Minibinder design against a GAF domain-containing protein

The target is a GAF domain-containing protein from unclassified Chloroflexota, possibly represented here by a single domain.

Target sequence: MIDDKVAFVLMKLSHLAVQRDREAYLRGLIDLCAHATDAERCTVYFVDRAKKELWSRVAARTAIEIRLPLGAGIAGQAALTGETINVPDAYADPRFDRNVDLRSGYRTLNMLVVPVTDTTGRAVIGVLQVLNKRSGPFERRDQMLLERIAESVGPVLAQIPQEQAL

Starting binder sequence: MSRRRRLGDDDEDFEKFARELELFEQFMEVLRKIQRAMIKALAEASTEEGREKIWEEAEKLVQKAFKDFLSQ

The two are predicted to dock like this:
Amino acid sequence: MIDDKVAFVLMKLSHLAVQRDREAYLRGLIDLCAHATDAERCTVYFVDRAKKELWSRVAARTAIEIRLPLGAGIAGQAALTGETINVPDAYADPRFDRNVDLRSGYRTLNMLVVPVTDTTGRAVIGVLQVLNKRSGPFERRDQMLLERIAESVGPVLAQIPQEQAL
Amino acid sequence: MSRRRRLGDDDEDFEKFARELELFEQFMEVLRKIQRAMIKALAEASTEEGREKIWEEAEKLVQKAFKDFLSQ
């Protein structure tokens, strides 16, 4: 019997595989990642290689765009290195960029950040970031599951054009 | 402490999870094949009706693959 969470993730990835509405795809991905890891929030960042930035739309209809330099914060570091970063205590980690919390009023406790690569596995095209696991720091199972999700969605995320995110 | 008595349970749980991730990857291979075929067909389609049918067929194949996977 497959674990309920693994079955849930596969079901959602199956639905995403045939989702043609890009906003619905991103909302579905955000919900999937947060649920799969028991996180309060998920952010999907895209890599803009020409500008050497990460970007994300915070709210789909308000068009608020967040842009961060590559290498900035935990997400920027994961995008730069291509490696997963698990941070059990965000404010104790010198890589953590407190300015996002200060602007939003949100308190990040812990975070798990996973790079999304293209089909070759060489180019980072995005980052999946989950914040504040309800039961404590993110565990190995959370990381392994989120990495599998990242591998599954890479081809689709690579096709999302810059103008839609703006 | 109860955690010490659960060391064998923790190993068994992790092995089960690792095995389920292998099954996960096997299913994802099937899903990727369907997706690749859909993307190729969409690139070759010349009408909106043709594109709509491609999406519908892909959805059916994905649903069938997922149901077959769960029933194994």

All structures and binding effects on this page are computed predictions, and none has been measured.

In this binder, the first trial's replacement, D13E, is predicted to leave binding unchanged. D13, in the binder's first helix, has no stable contact with the target, whereas the longer glutamate reaches target R141 and forms a salt bridge. An exposed charge pair competes with water, which may be why it adds nothing discernible. The starting sequence remains the working design.

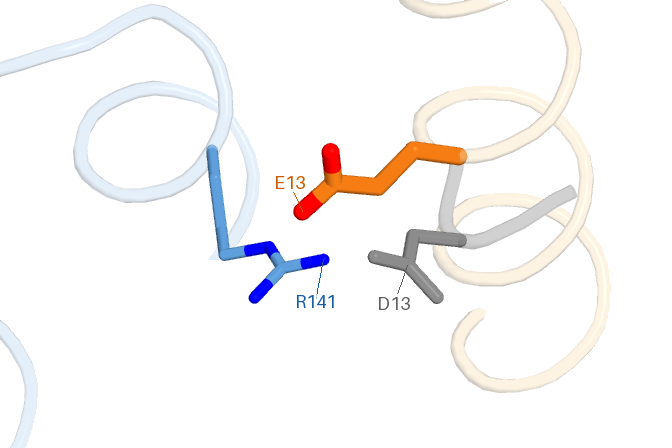
Close-up of D13E and target R141, with the old side chain in gray, the new one in orange and the target in blue. Throughout, dashed lines are the polar contacts of just the one model drawn; some don't hold up in repeat predictions, and the text doesn't count them.

With L31M, the binder likely ranks below the working design. L31 rests against S14 and A17 on a target helix, and methionine keeps no steady contact there. A branched, less flexible leucine may sit more securely on these small side chains. L31 stays.

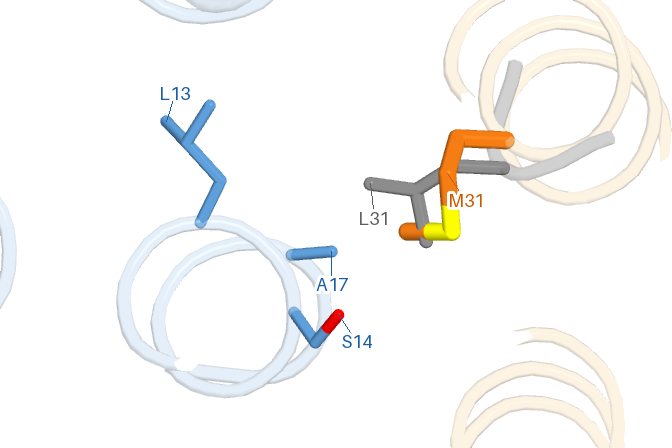
Close-up of L31M with target L13, S14 and A17.

Predicted binding, given W55I, stays level. W55, in the binder's second helix, covers target V18 and R20, while the smaller isoleucine reaches only R20. The salt bridge from binder E52 to that arginine also disappears. However, binder M38 now meets V18 and binder L42 meets R20, so neighboring hydrophobic residues seem to make up for the missing ring. The replacement is not kept.

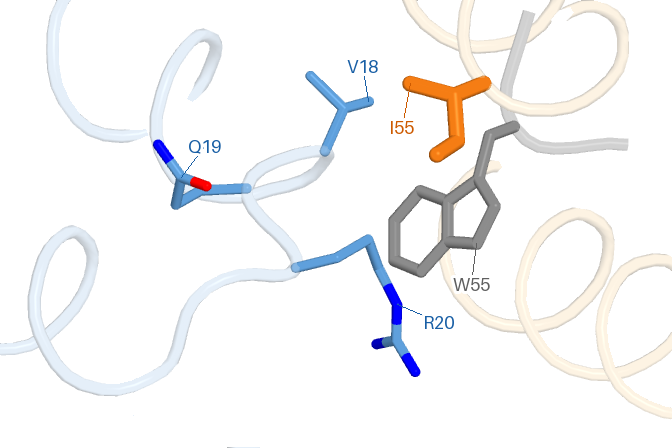
Close-up of W55I with target V18, Q19 and R20.

In this binder, E20S boosts predicted binding. E20 hydrogen-bonds to the backbone of target D3, but also brings its negative charge close to that aspartate's own. Serine keeps the backbone bond without the repulsion, which plausibly accounts for the gain, and it touches target V6 as well. Nearby, binder K16 picks up target M1 and binder F17 picks up V6, although binder L31 loses target S14. E20S enters the working design.

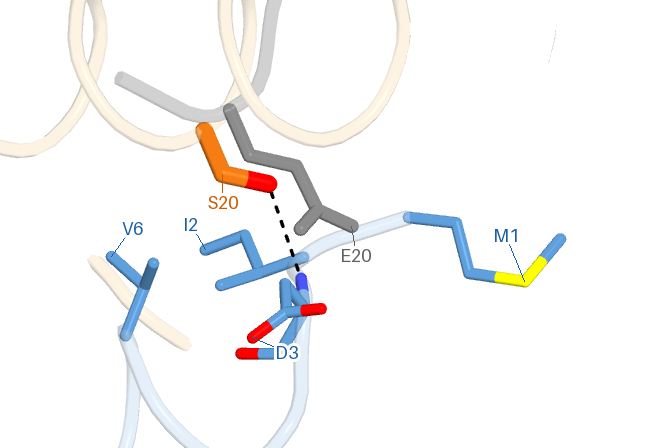
Close-up of E20S with target M1, I2, D3 and V6.

With A58R, the binder is expected to bind less well than the working design. A58, in the second helix, only grazes target V18. Arginine reaches target A17 and hydrogen-bonds to its backbone, while binder L31 loses its contact with the same alanine. The new bond may not repay the cost of fitting a long, charged side chain into a largely nonpolar spot. A58 stays.

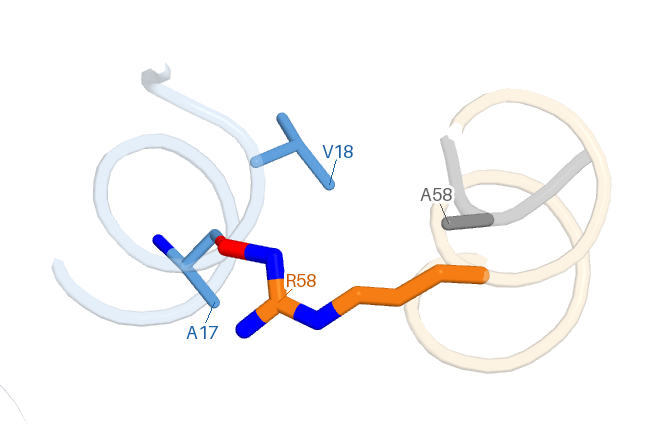
Close-up of A58R with target A17 and V18.

Modelled binding, given A18M, holds steady. Binder A18 has no lasting contact, and methionine extends far enough to lie against target M144. The pairing is chemically reasonable, but binder F14 and L21 already touch M144, so further cover may have little to offer. The working design is unchanged.

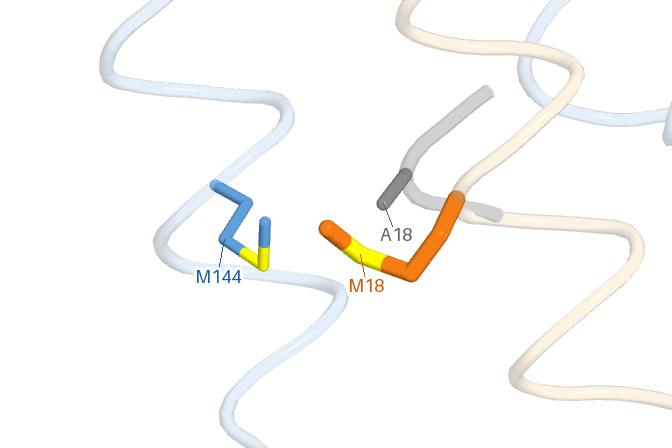
Close-up of A18M with target M144.

In this binder, F24Y together with F66Q reduces predicted binding. F24 sits among target V6, V9, L10, L13 and R148. Tyrosine adds hydrogen bonds to target S152 and the R148 backbone but loses V9, and binder M28 loses its contact with S152. In the second helix, F66 lies across target L10 and M11, whereas glutamine retains only M11.

Both replacements bring polar groups onto a hydrophobic surface, and the new bonds probably do not offset the poorer packing. Their separate effects are unknown, and neither is kept.

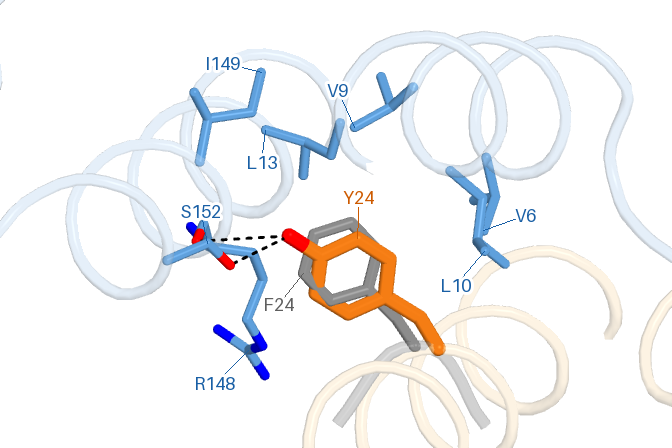
Close-up of F24Y with target V6, V9, L10, L13, R148, I149 and S152.

With D13Q and K16Y, the binder likely ranks alongside the working design. Glutamine at binder position 13 just brushes target R141, as the aspartate does. K16 touches target M1, and tyrosine spreads further, over M1, I2 and D3, with a hydrogen bond to the I2 backbone. These residues form the loop at the start of the target chain, which may be too mobile to reward the extra contact. The pair is set aside.

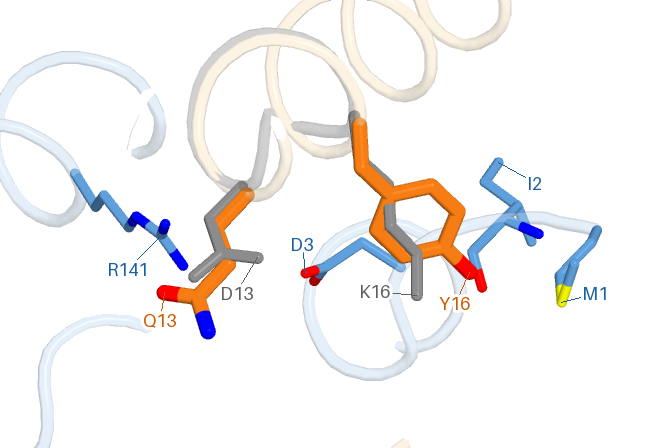
Close-up of K16Y and D13Q with target M1, I2, D3 and R141.

Computed binding, given D13P, stays level. Proline, like aspartate, makes only glancing contact with target R141. It removes both a charge and a backbone hydrogen-bond donor, so its lack of effect, alongside the glutamate and glutamine results, suggests that the interface asks little of this position. D13 stays.

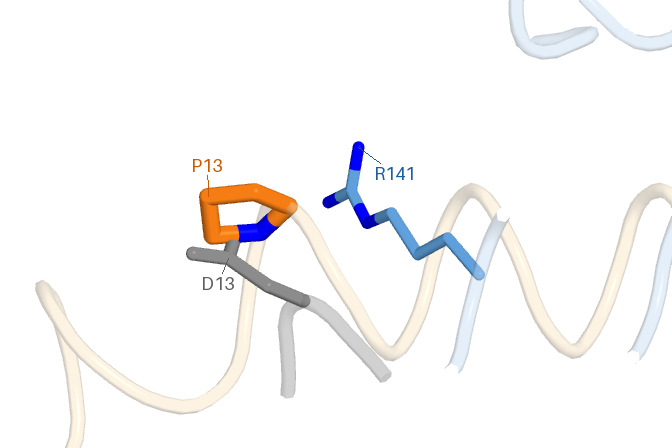
Close-up of D13P with target R141.

In this binder, E25D combined with Q35R strengthens predicted binding. E25 forms a salt bridge with target R148 but also lies close to the like-charged target E151. The shorter aspartate keeps the bridge and avoids that close approach. Further along the first helix, Q35 rests on target A17, whereas arginine hydrogen-bonds to target Q159. Binder L31 also loses its contact with A17.

Reduced repulsion, the new hydrogen bond or both could be responsible, since neither replacement is tested alone. Both join E20S in the working design.

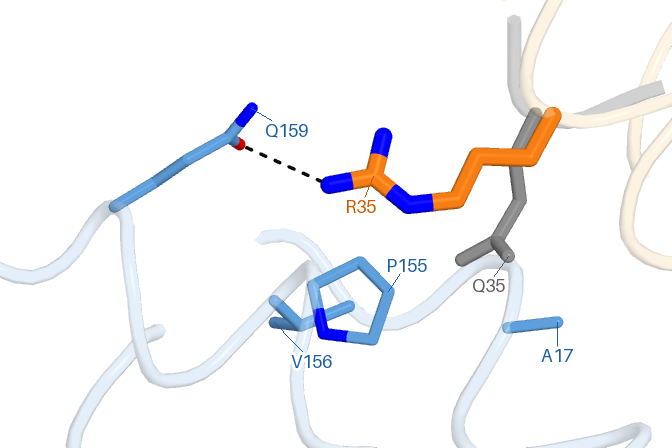
Close-up of Q35R with target A17, P155, V156 and Q159.

With F24M, the binder is expected to bind about as well as the working design. Methionine keeps the phenylalanine's contacts with target V6, V9, L10 and R148 but gives up L13, which binder L31 now touches. Binder M28 trades target L10 for R148 and E151. The site appears to accept a nonpolar side chain without an aromatic ring, with the neighbors adjusting around it. The replacement is not adopted.

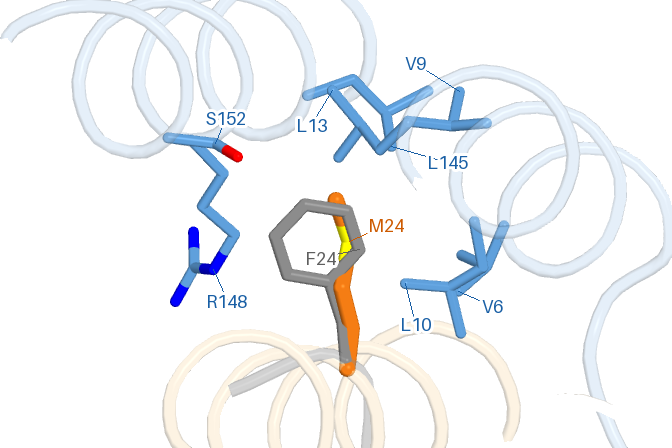
Close-up of F24M with target V6, V9, L10, L13, L145, R148 and S152.

Predicted binding, given V62A, is about the same. V62, in the second helix, sits against target S14 and V18, which alanine scarcely reaches. Binder F27 and L31 take up contact with S14 and binder R35 hydrogen-bonds to the backbone of target A17, while binder F69 leaves target I2. The first helix may be compensating for what the second loses. V62 stays.

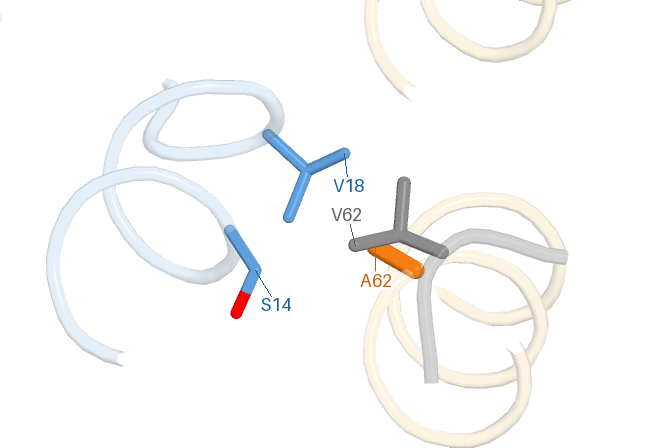
Close-up of V62A with target S14 and V18.

In this binder, F14E is not predicted to alter binding. F14 lies against target R140 and M144, and glutamate gives up both, only skimming R141 despite their opposite charges. Meanwhile, the backbone of binder D13 hydrogen-bonds to R141, and binder F17 gains target D3 and L145. Either these shifts compensate or the ring contributes little to begin with. The working design keeps F14.

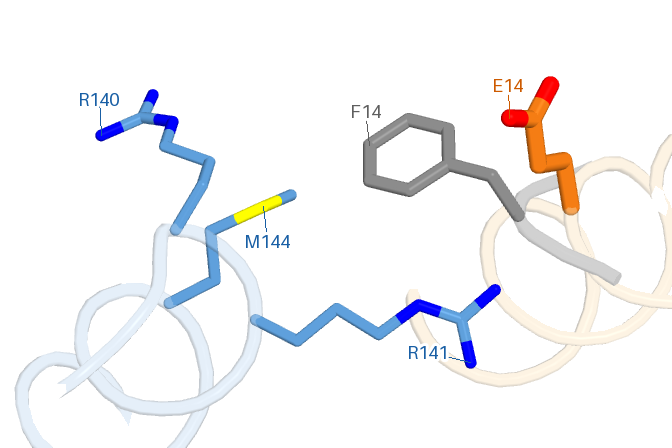
Close-up of F14E with target R140, R141 and M144.

With F14W, the binder likely ranks level with the working design. Tryptophan retains the phenylalanine's contacts with target R140 and M144 and adds R141. Aromatic rings often lie well against arginine, but here neither enlarging the ring nor removing it changes the prediction, which suggests a tolerant position at the edge of the interface. The replacement is not kept.

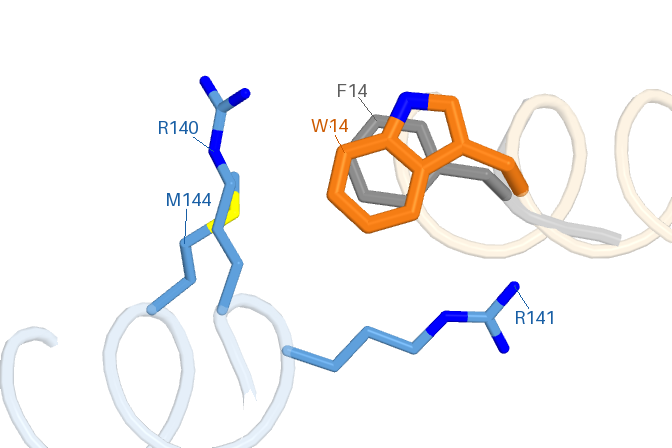
Close-up of F14W with target R140, R141 and M144.

Modelled binding, given F24L, rises. Leucine touches target V6, V9, L10 and R148, as phenylalanine does, but no longer L13. Binder F17 gains target D3 and L145, and binder F27 gains S14. In exchange, binder M28 and F69 lose target L10, and F69 also loses I2.

Methionine at position 24 touches the same target residues without a predicted gain, so the contacts alone do not explain this result. Leucine's compact, branched shape may fit the site better and let the helix settle against the target. F24L is carried into the working design.

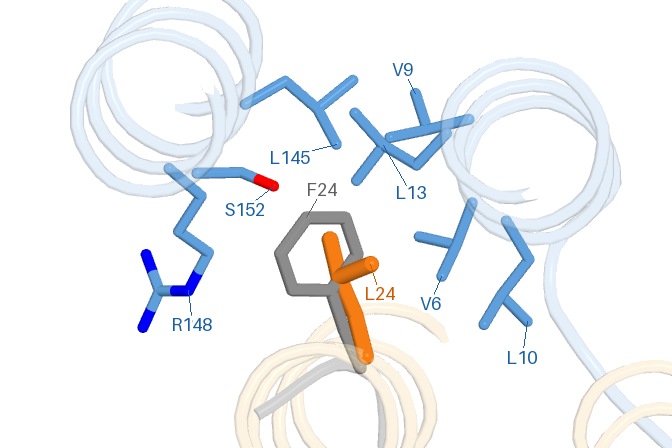
Close-up of F24L with target V6, V9, L10, L13, L145, R148 and S152.

In this binder, F14W with M28N leaves predicted binding unchanged. F14 now touches only target R141, and tryptophan adds M144. M28 lies against target L13, R148, E151 and S152. Asparagine gives up L13 and E151 but hydrogen-bonds to S152 and the R148 backbone, while binder D25 comes close to the like charge of E151. Since F14W alone made no difference earlier, position 28 may be trading packing for hydrogen bonds about evenly. Neither replacement is adopted.

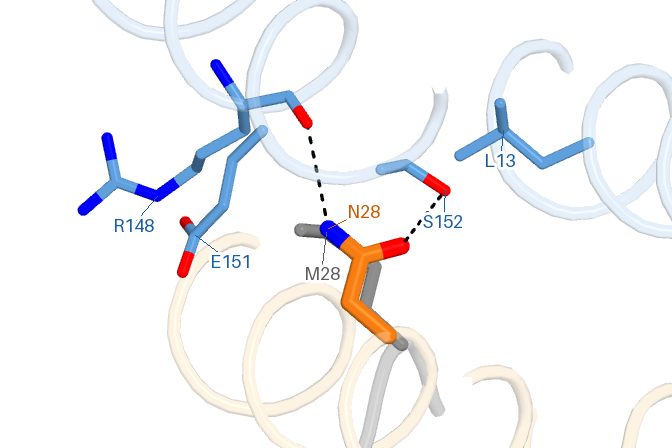
Close-up of M28N with target L13, R148, E151 and S152.

With F14Q and L21G, the binder is predicted to bind less well than the working design. Glutamine loses the contact of F14 with target R141. L21 rests on target M144 and R148, which glycine hardly reaches. Binder F17 shifts to target R140 and away from D3, V6 and L145, and binder D25 approaches target E151.

Given the tolerance of position 14, L21G is the likelier cause, since glycine removes a hydrophobic side chain and tends to destabilize helices. It is not tested alone, however, so this remains an inference. Both replacements are dropped.

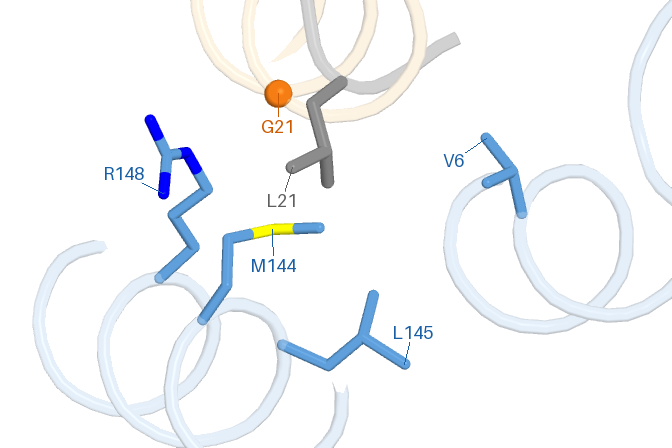
Close-up of L21G with target V6, M144, L145 and R148.

The best design overall carries E20S, F24L, E25D and Q35R. It is predicted to bind far better than the starting binder, and its interface is modelled with confidence. In this complex, binder R35 lies against target P155 and V156 and shows no bond to Q159, so that bond may not be a lasting feature.

Final binder sequence: MSRRRRLGDDDEDFEKFARSLELLDQFMEVLRKIRRAMIKALAEASTEEGREKIWEEAEKLVQKAFKDFLSQ

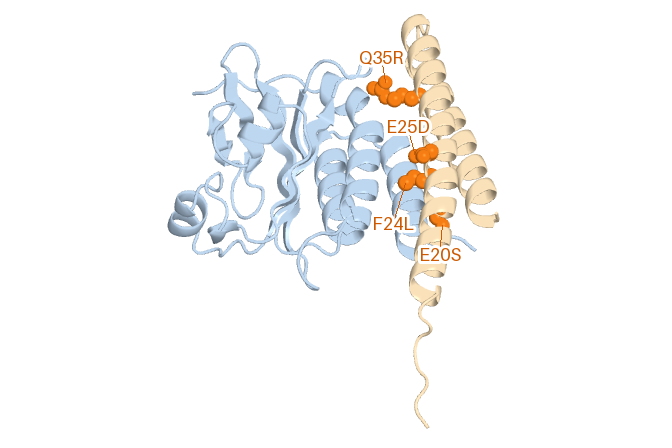
The whole final complex, with the target in pale blue, the binder in pale orange and the side chains that differ from the start as orange spheres.

For this target, the predictions favor a hydrophobic binder face laid across the helices that carry V6 to V18 and R141 to V156. Binder F17, L21, L24, F27 and L31 supply it from the first helix, and F66 adds cover over target L10 and M11 from the second. Leucine does better than phenylalanine or methionine at position 24, and better than methionine at 31. Binder positions 28, 55 and 62 also contact the target but accept smaller side chains when other contacts form.

Around that face, the predictions favor a small, neutral hydrogen-bonding residue at binder position 20, beside target D3. They also favor the combination of a short acid at 25, paired with target R148, and arginine at 35. Changes at binder positions 13, 14, 16 and 18 bring no predicted gain, even when they add contacts. The features to avoid appear to be negative charge close to target D3 and possibly E151, arginine at binder position 58, polar replacements at 24 and 66 together, and probably glycine at 21.